# Side-chain changes in a minibinder against a NUDIX hydrolase

The target is a NUDIX hydrolase from the Terrabacteria group.

Target sequence: MPPAIGPRLSSRALLFDADGRLVLIRRRRPGSPSYLTTPGGGQEAGETPQQAVARECAEELGASITVGEVVYVSYTAGDHPSVQRFYLARLDSIDPTTRTGHEFSEPWRGSYETVRVDSDDAEALATLRPSELVTVLTGYGPYLAEQAASLT

Starting binder sequence: RISLKDFRVTFGDDEVDIEVTLNGDDVDEVEVELSPGGRRLLIIIITDDNNVMVIQFNLDGDDDVEVEVEVEVDDDDGDVIVFVRIRRR

The two are predicted to dock like this:
Amino acid sequence: MPPAIGPRLSSRALLFDADGRLVLIRRRRPGSPSYLTTPGGGQEAGETPQQAVARECAEELGASITVGEVVYVSYTAGDHPSVQRFYLARLDSIDPTTRTGHEFSEPWRGSYETVRVDSDDAEALATLRPSELVTVLTGYGPYLAEQAASLT
Amino acid sequence: RISLKDFRVTFGDDEVDIEVTLNGDDVDEVEVELSPGGRRLLIIIITDDNNVMVIQFNLDGDDDVEVEVEVEVDDDDGDVIVFVRIRRR
Repeated sequence: MPPAIGPRLSSRALLFDADGRLVLIRRRRPGSPSYLTTPGGGQEAGETPQQAVARECAEELGASITVGEVVYVSYTAGDHPSVQRFYLARLDSIDPTTRTGHEFSEPWRGSYETVRVDSDDAEALATLRPSELVTVLTGYGPYLAEQAASLT
Repeated sequence: RISLKDFRVTFGDDEVDIEVTLNGDDVDEVEVELSPGGRRLLIIIITDDNNVMVIQFNLDGDDDVEVEVEVEVDDDDGDVIVFVRIRRR
């Protein structure tokens, strides 16, 4: 089964709430194990990466965020190599009823649940994609949470 | 707080170039770590006020890759420039 081709360059958030927890999305699809992802996606025409991250968080979470600098970069090798940039972000407000992502108009695709996890809790993060983030978060998560709280 | 001047990614046929330009006054330490087995490359940037940026490359693909990392100080303004080139063999 060929893998789906995603954007070569995408922008995602390492989003921290007021209590220093990482805000993630749990995907559940029928017949498959659930997994965690960060909010984010590809850039639309004319967007900066920061604008893309803010838009995706509004769409996927109903969240208003303050976007900081890139703090993690994931390169994925293969026939279609790609780069994901992860921006530090602080959650300013969230109202899940304002989410507008396609997943909420197409429930047959499974579910998307907002979860909050301690950034250094490796067991809670076990299904996070990309899995390489887990090592970084367990090592540097508390420092990143403090940096996010300081964003202006 | 880390202050980026530029973050540039260029996709070539057989390579990906990543260039990060940082305000030199902010950077205290740059560490480069390659994981056992060469599957992950970490670049850890620490600022004078103990903020941390981590750049991690997942090299765990179906092909061998060659990674080059250079850290330079710009002669004109003292900025720190981190170059990463990932070439598929």

Every structure described here, and every gain, loss or tie, is a computational estimate and not a measurement.

## F7W + R40N

What happens when the starting binder takes F7W in strand 1 and R40N in strand 4?

The calculation rates the pair as about neutral, and the starting design remains the parent. That design has no reliably placed binding mode, so there are no old contacts to compare. In the variant, W7 lies against target Y75 and V83, while N40 touches target E132 and hydrogen-bonds to it. These are reasonable pairings, but they bring no overall advantage.

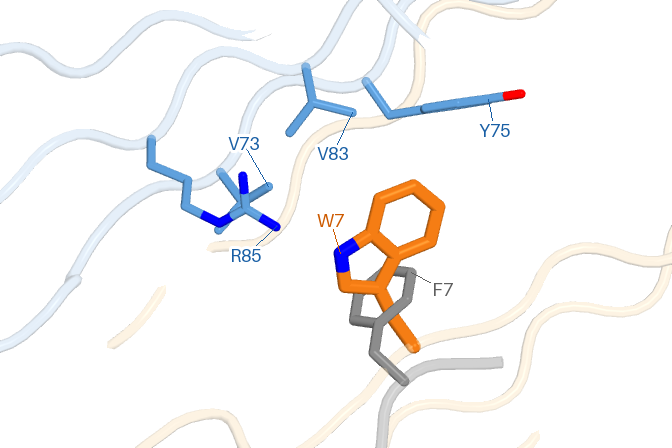
F7W near target V73, Y75, V83 and R85, with the old binder laid onto the new pose; the old side chain is gray, the new one orange and target residues blue. In every panel, a dashed line is a polar contact in that particular model; a bond that most other predictions lack is treated as absent in the text.

## V9K + N58V

How does the binder fare with V9K in strand 1 and N58V in strand 5?

Predicted binding is weaker, so both changes are dropped. One adds a charge at a hydrophobic position and the other removes a polar amide. Neither parent nor variant docks convincingly, so contacts cannot say which matters.

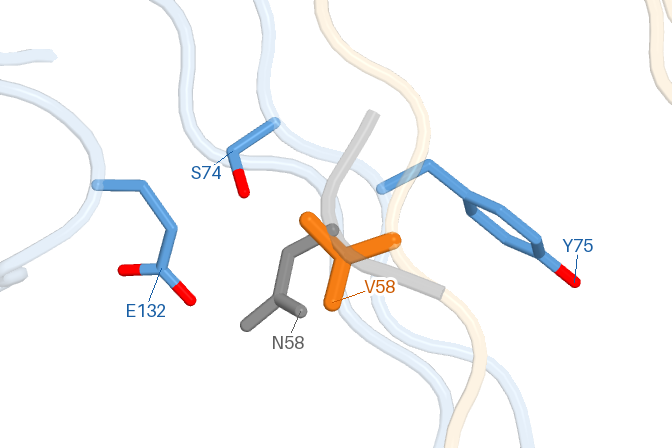
N58V with target S74, Y75 and E132.

## L4V + I18T

Does making L4V in strand 1 together with I18T in strand 2 matter?

The computed effect is negligible, and the parent is kept. V4 rests against target E69, while T18 finds no consistent partner. Both side chains are smaller than the originals, but the parent's uncertain placement hides what, if anything, they give up.

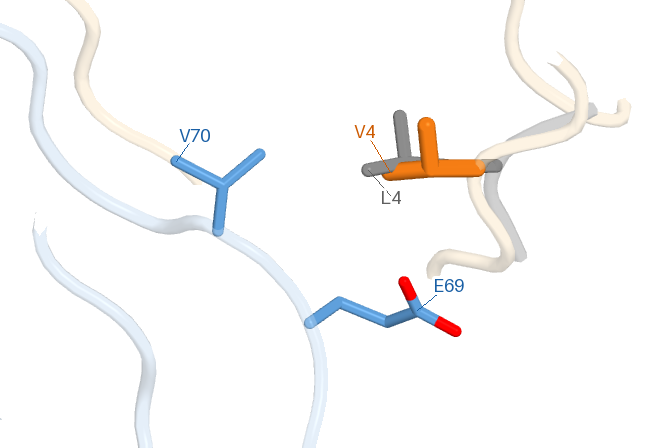
L4V with target E69 and V70.

## D13E + R88H

What follows from D13E in a binder loop and R88H in strand 7?

This pair is strongly favored by the calculation and becomes the new parent. The binder now has a defined position on the target, yet neither E13 nor H88 makes a lasting contact with it. Direct contacts therefore do not explain the gain. An effect on the binder's own fold is possible, and the credit cannot be divided between the changes.

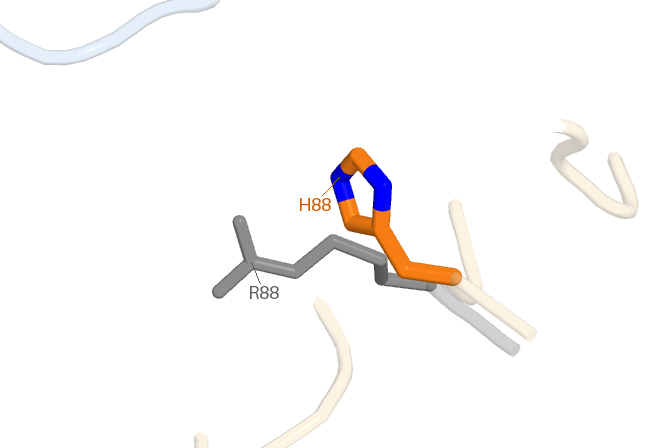
R88H, with the old binder laid onto the new pose and no target residue close enough to be drawn.

## V52T

What is the effect of V52T in binder strand 5?

It is computed to be unfavorable and is not kept. Like valine, T52 sits against target Y140 and hydrogen-bonds through its backbone to target Q147, but the neighboring binder N51 loses its hydrogen bond to Q147. Threonine has nearly valine's shape, with a hydroxyl replacing a methyl, so the result suggests that this spot beside the tyrosine ring prefers a nonpolar group.

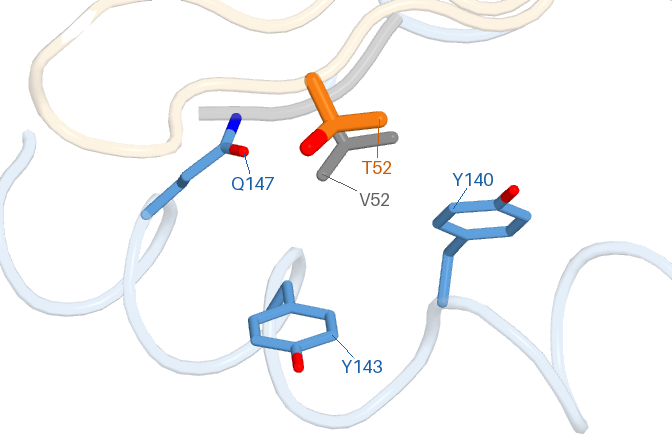
V52T with target Y140, Y143 and Q147.

## I55V

How does the calculation treat I55V, also in strand 5?

Predicted binding is much weaker, and I55 stays. Both isoleucine and valine only graze target V73, although the variant also loses the bond from binder N51 to target Q147. So little direct contact hardly accounts for so large a penalty. The extra carbon of isoleucine may help support the binder's own packing.

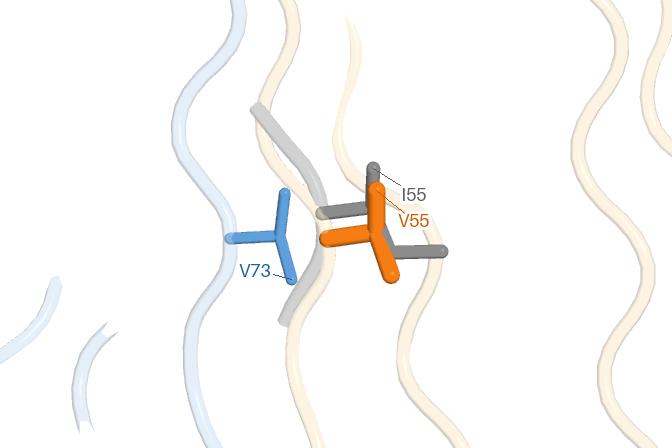
I55V with target V73.

## F7Q + I18M

What results from combining F7Q in strand 1 with I18M in strand 2?

The combination is strongly disfavored and is discarded. F7 packs against target V73 and V83. Q7 gives up both, touching target Y75 and hydrogen-bonding to Y75 and R85 instead. M18 keeps the contact that I18 has with Y75. Binder I55 also reaches Y75, but V9 leaves target P7 and the N51 bond to target Q147 disappears. New hydrogen bonds may be poor compensation for uncovering hydrophobic surface, though I18M could share the blame.

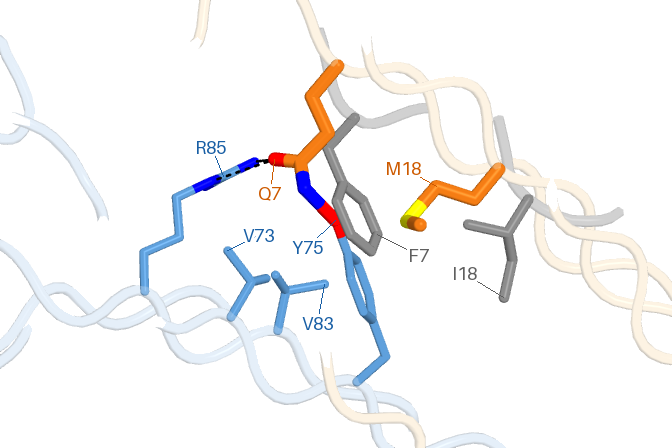
F7Q and I18M with target V73, Y75, V83 and R85.

## F7I

Where does F7I alone leave the binder?

Predicted binding is far weaker, so the parent retains F7. Isoleucine still meets target V73 but no longer reaches V83. Binder L4 loses target V70, and V9 and F11 both lose target P7, while new contacts from R40 to target E132 and I55 to V73 do not make up the difference. Hydrophobicity alone seems insufficient here: a broad aromatic ring probably spans the patch and helps seat strand 1. That reading fits the glutamine variant and the tolerance of tryptophan, though both involve a second change.

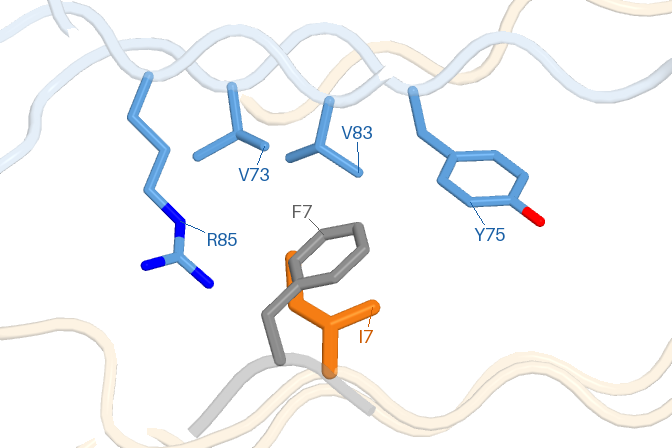
F7I with target V73, Y75, V83 and R85.

## M53Y

What does M53Y do in strand 5?

The calculation disfavors it heavily, and it is set aside. M53 lies against target V70 and V71. Y53 keeps V71 but trades V70 for packing and a hydrogen bond with target E69. Elsewhere, binder V9 loses target P7, N51 loses its bond to target Q147, and N58 loses one to the backbone of target Y75. A rigid ring probably cannot settle against the valines as flexible methionine does, and the misfit may spread along the interface.

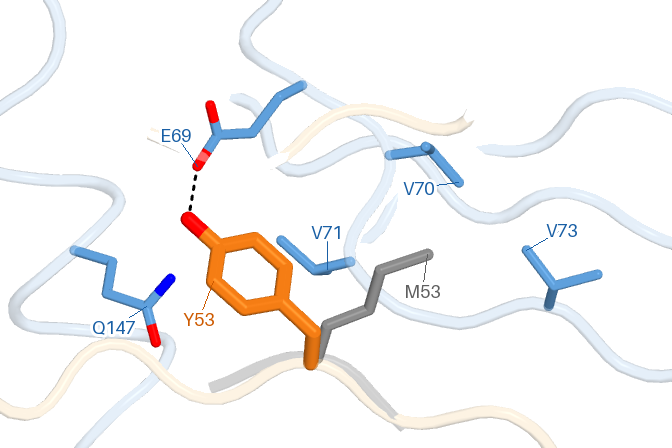
M53Y with target E69, V70, V71, V73 and Q147.

## Q56H

How is Q56H, further along strand 5, judged?

It is computed to be favorable and is carried into the new parent. Q56 hydrogen-bonds to target Y72, packs against Y72 and E132, and pairs its backbone with V73 and Y75. H56 preserves all of this and adds packing and a hydrogen bond with target S74. Binder R40 gains a salt bridge to target E132 and I46 reaches target Y140, although N58 gives up hydrogen bonds to S74, T76 and the Y75 backbone. Histidine plausibly suits this partly aromatic, partly polar site because it combines a flat ring with hydrogen-bonding nitrogens.

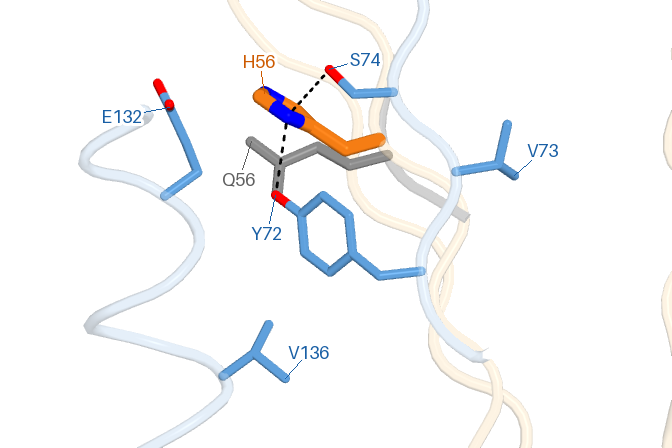
Q56H with target Y72, V73, S74, E132 and V136.

## D60G

What comes of D60G in a binder loop?

Predicted binding is essentially unchanged, and the parent stands. Neither aspartate nor glycine engages the target consistently here. Binder N58 recovers a hydrogen bond to target T76, while H56 loses its bond to target S74 and R40 packs less against target E132. These shifts may roughly cancel.

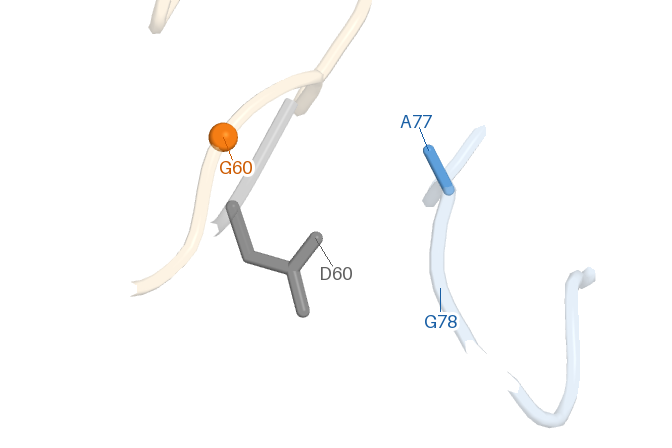
D60G with target A77 and G78.

## N58D + I81V

How does the binder respond to N58D in strand 5 plus I81V in strand 7?

Predicted binding is stronger, and both changes enter the parent. D58 does what N58 does, pairing its backbone with target Y75 and A77 and resting against T76. Binder position 81 stays clear of the target with either side chain. The new contact is from binder H56 to target P130. A subtle adjustment of the fit could be responsible, but neither change is isolated and the contacts explain little.

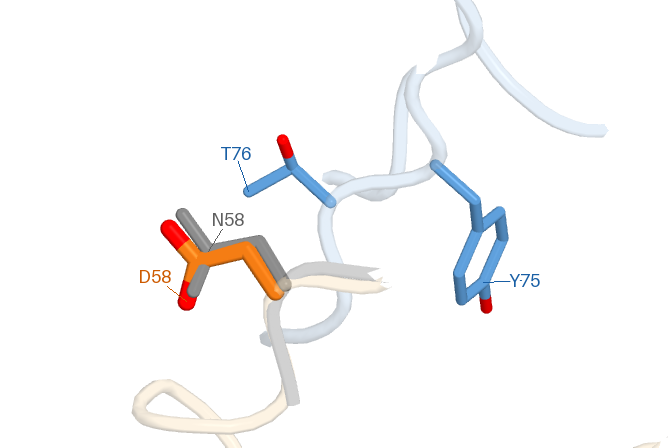
N58D with target Y75 and T76.

## M53A

What happens with M53A in strand 5?

It is computed to be highly unfavorable, and methionine is retained. Where M53 covers target V70 and V71, alanine only brushes V71. Binder I55 also loses target V73 and L59 loses target Y75, while L42 picks up target E132. Since tyrosine is also costly, this site appears to need a nonpolar side chain that is both long enough to fill it and flexible enough to fit.

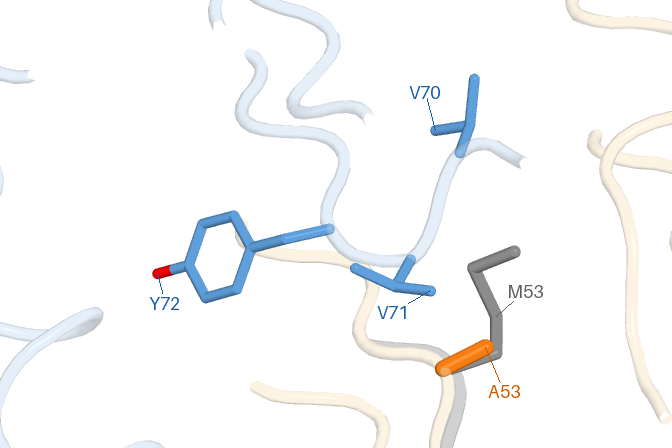
M53A with target V70, V71 and Y72.

## L59F

What is the consequence of L59F in the loop after strand 5?

The calculation shows no clear preference, so leucine stays. L59 packs against target Y75, whereas F59 only skims target A77. Binder L4 also loses target R85, and N51 its bond to target Q147. These losses carry no evident cost, which cautions against blaming the N51 bond alone for the penalties in other variants.

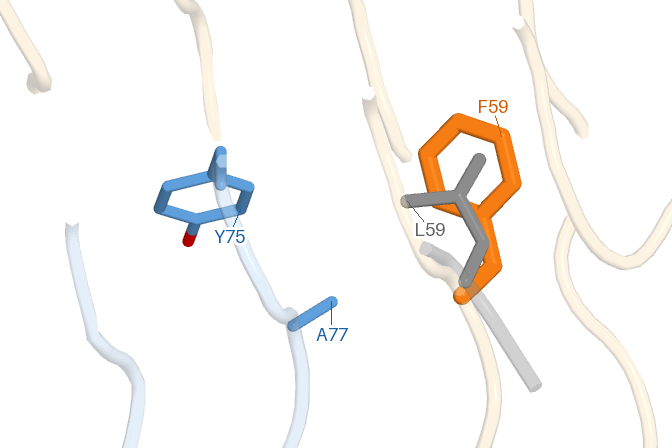
L59F with target Y75 and A77.

## V54I + H56T

How do V54I and H56T, both in strand 5, perform together?

They are strongly disfavored by the calculation and are not adopted. In the parent, V54 pairs its backbone with target V71 and V73 and packs against Y72 and V136. In the variant the binder shifts: T56 takes over that backbone pairing, and I54 meets target Y140 instead. T56 touches Y72 but lacks histidine's side-chain hydrogen bonds to target Y72, S74 and E132. Strand 1 moves too, with binder F7 exchanging target Y75 for V70 and R85. The pairing has slipped by two residues, which probably explains the loss, though either change could trigger it.

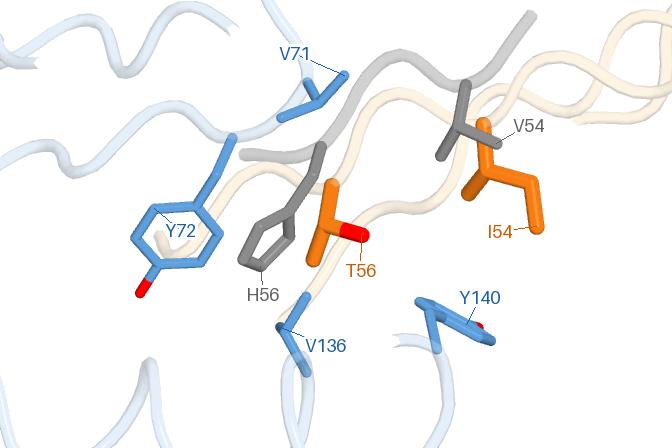
H56T and V54I near target V71, Y72, V136 and Y140, with the old binder laid onto the new pose.

## What the predictions favor

The best design carries D13E + Q56H + N58D + I81V + R88H. Its interface is confidently modelled, and its predicted binding is much stronger than that of the starting design.

Final binder sequence: RISLKDFRVTFGEDEVDIEVTLNGDDVDEVEVELSPGGRRLLIIIITDDNNVMVIHFDLDGDDDVEVEVEVEVDDDDGDVVVFVRIRHR

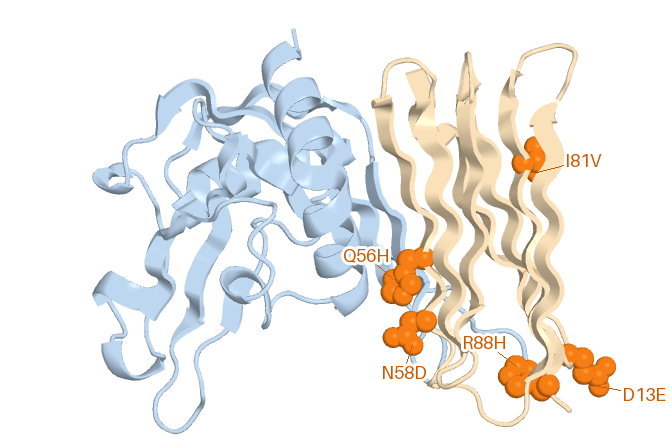
The whole final complex, with the target pale blue, the binder pale orange and side chains that differ from the start as orange spheres.

The predictions favor a binder whose strand 5 pairs with the target segment from V71 to A77, through the backbones of binder positions 54, 56 and 58. Along that strand they favor nonpolar valine at 52 against target Y140, flexible methionine at 53 over target V70 and V71, isoleucine at 55, and histidine at 56 among target Y72, S74 and E132. Binder V54 and D58 belong to this arrangement, though neither is tested alone.

Beside the strand, the calculation prefers an aromatic residue at binder position 7, covering target V73, Y75 and V83. Binder V9 and F11 extend the hydrophobic contact to target P7, I44 and I46 meet target Y140, and R40 pairs with target E132. Binder loop positions 59 and 60 tolerate the changes tried.

The predictions argue against shrinking binder positions 7, 53 or 55, placing a hydroxyl at 52 or a bulky ring at 53, and shifting the strand register. Here, a new hydrogen bond is favored when it adds to existing packing, and disfavored when it comes at the expense of hydrophobic contact.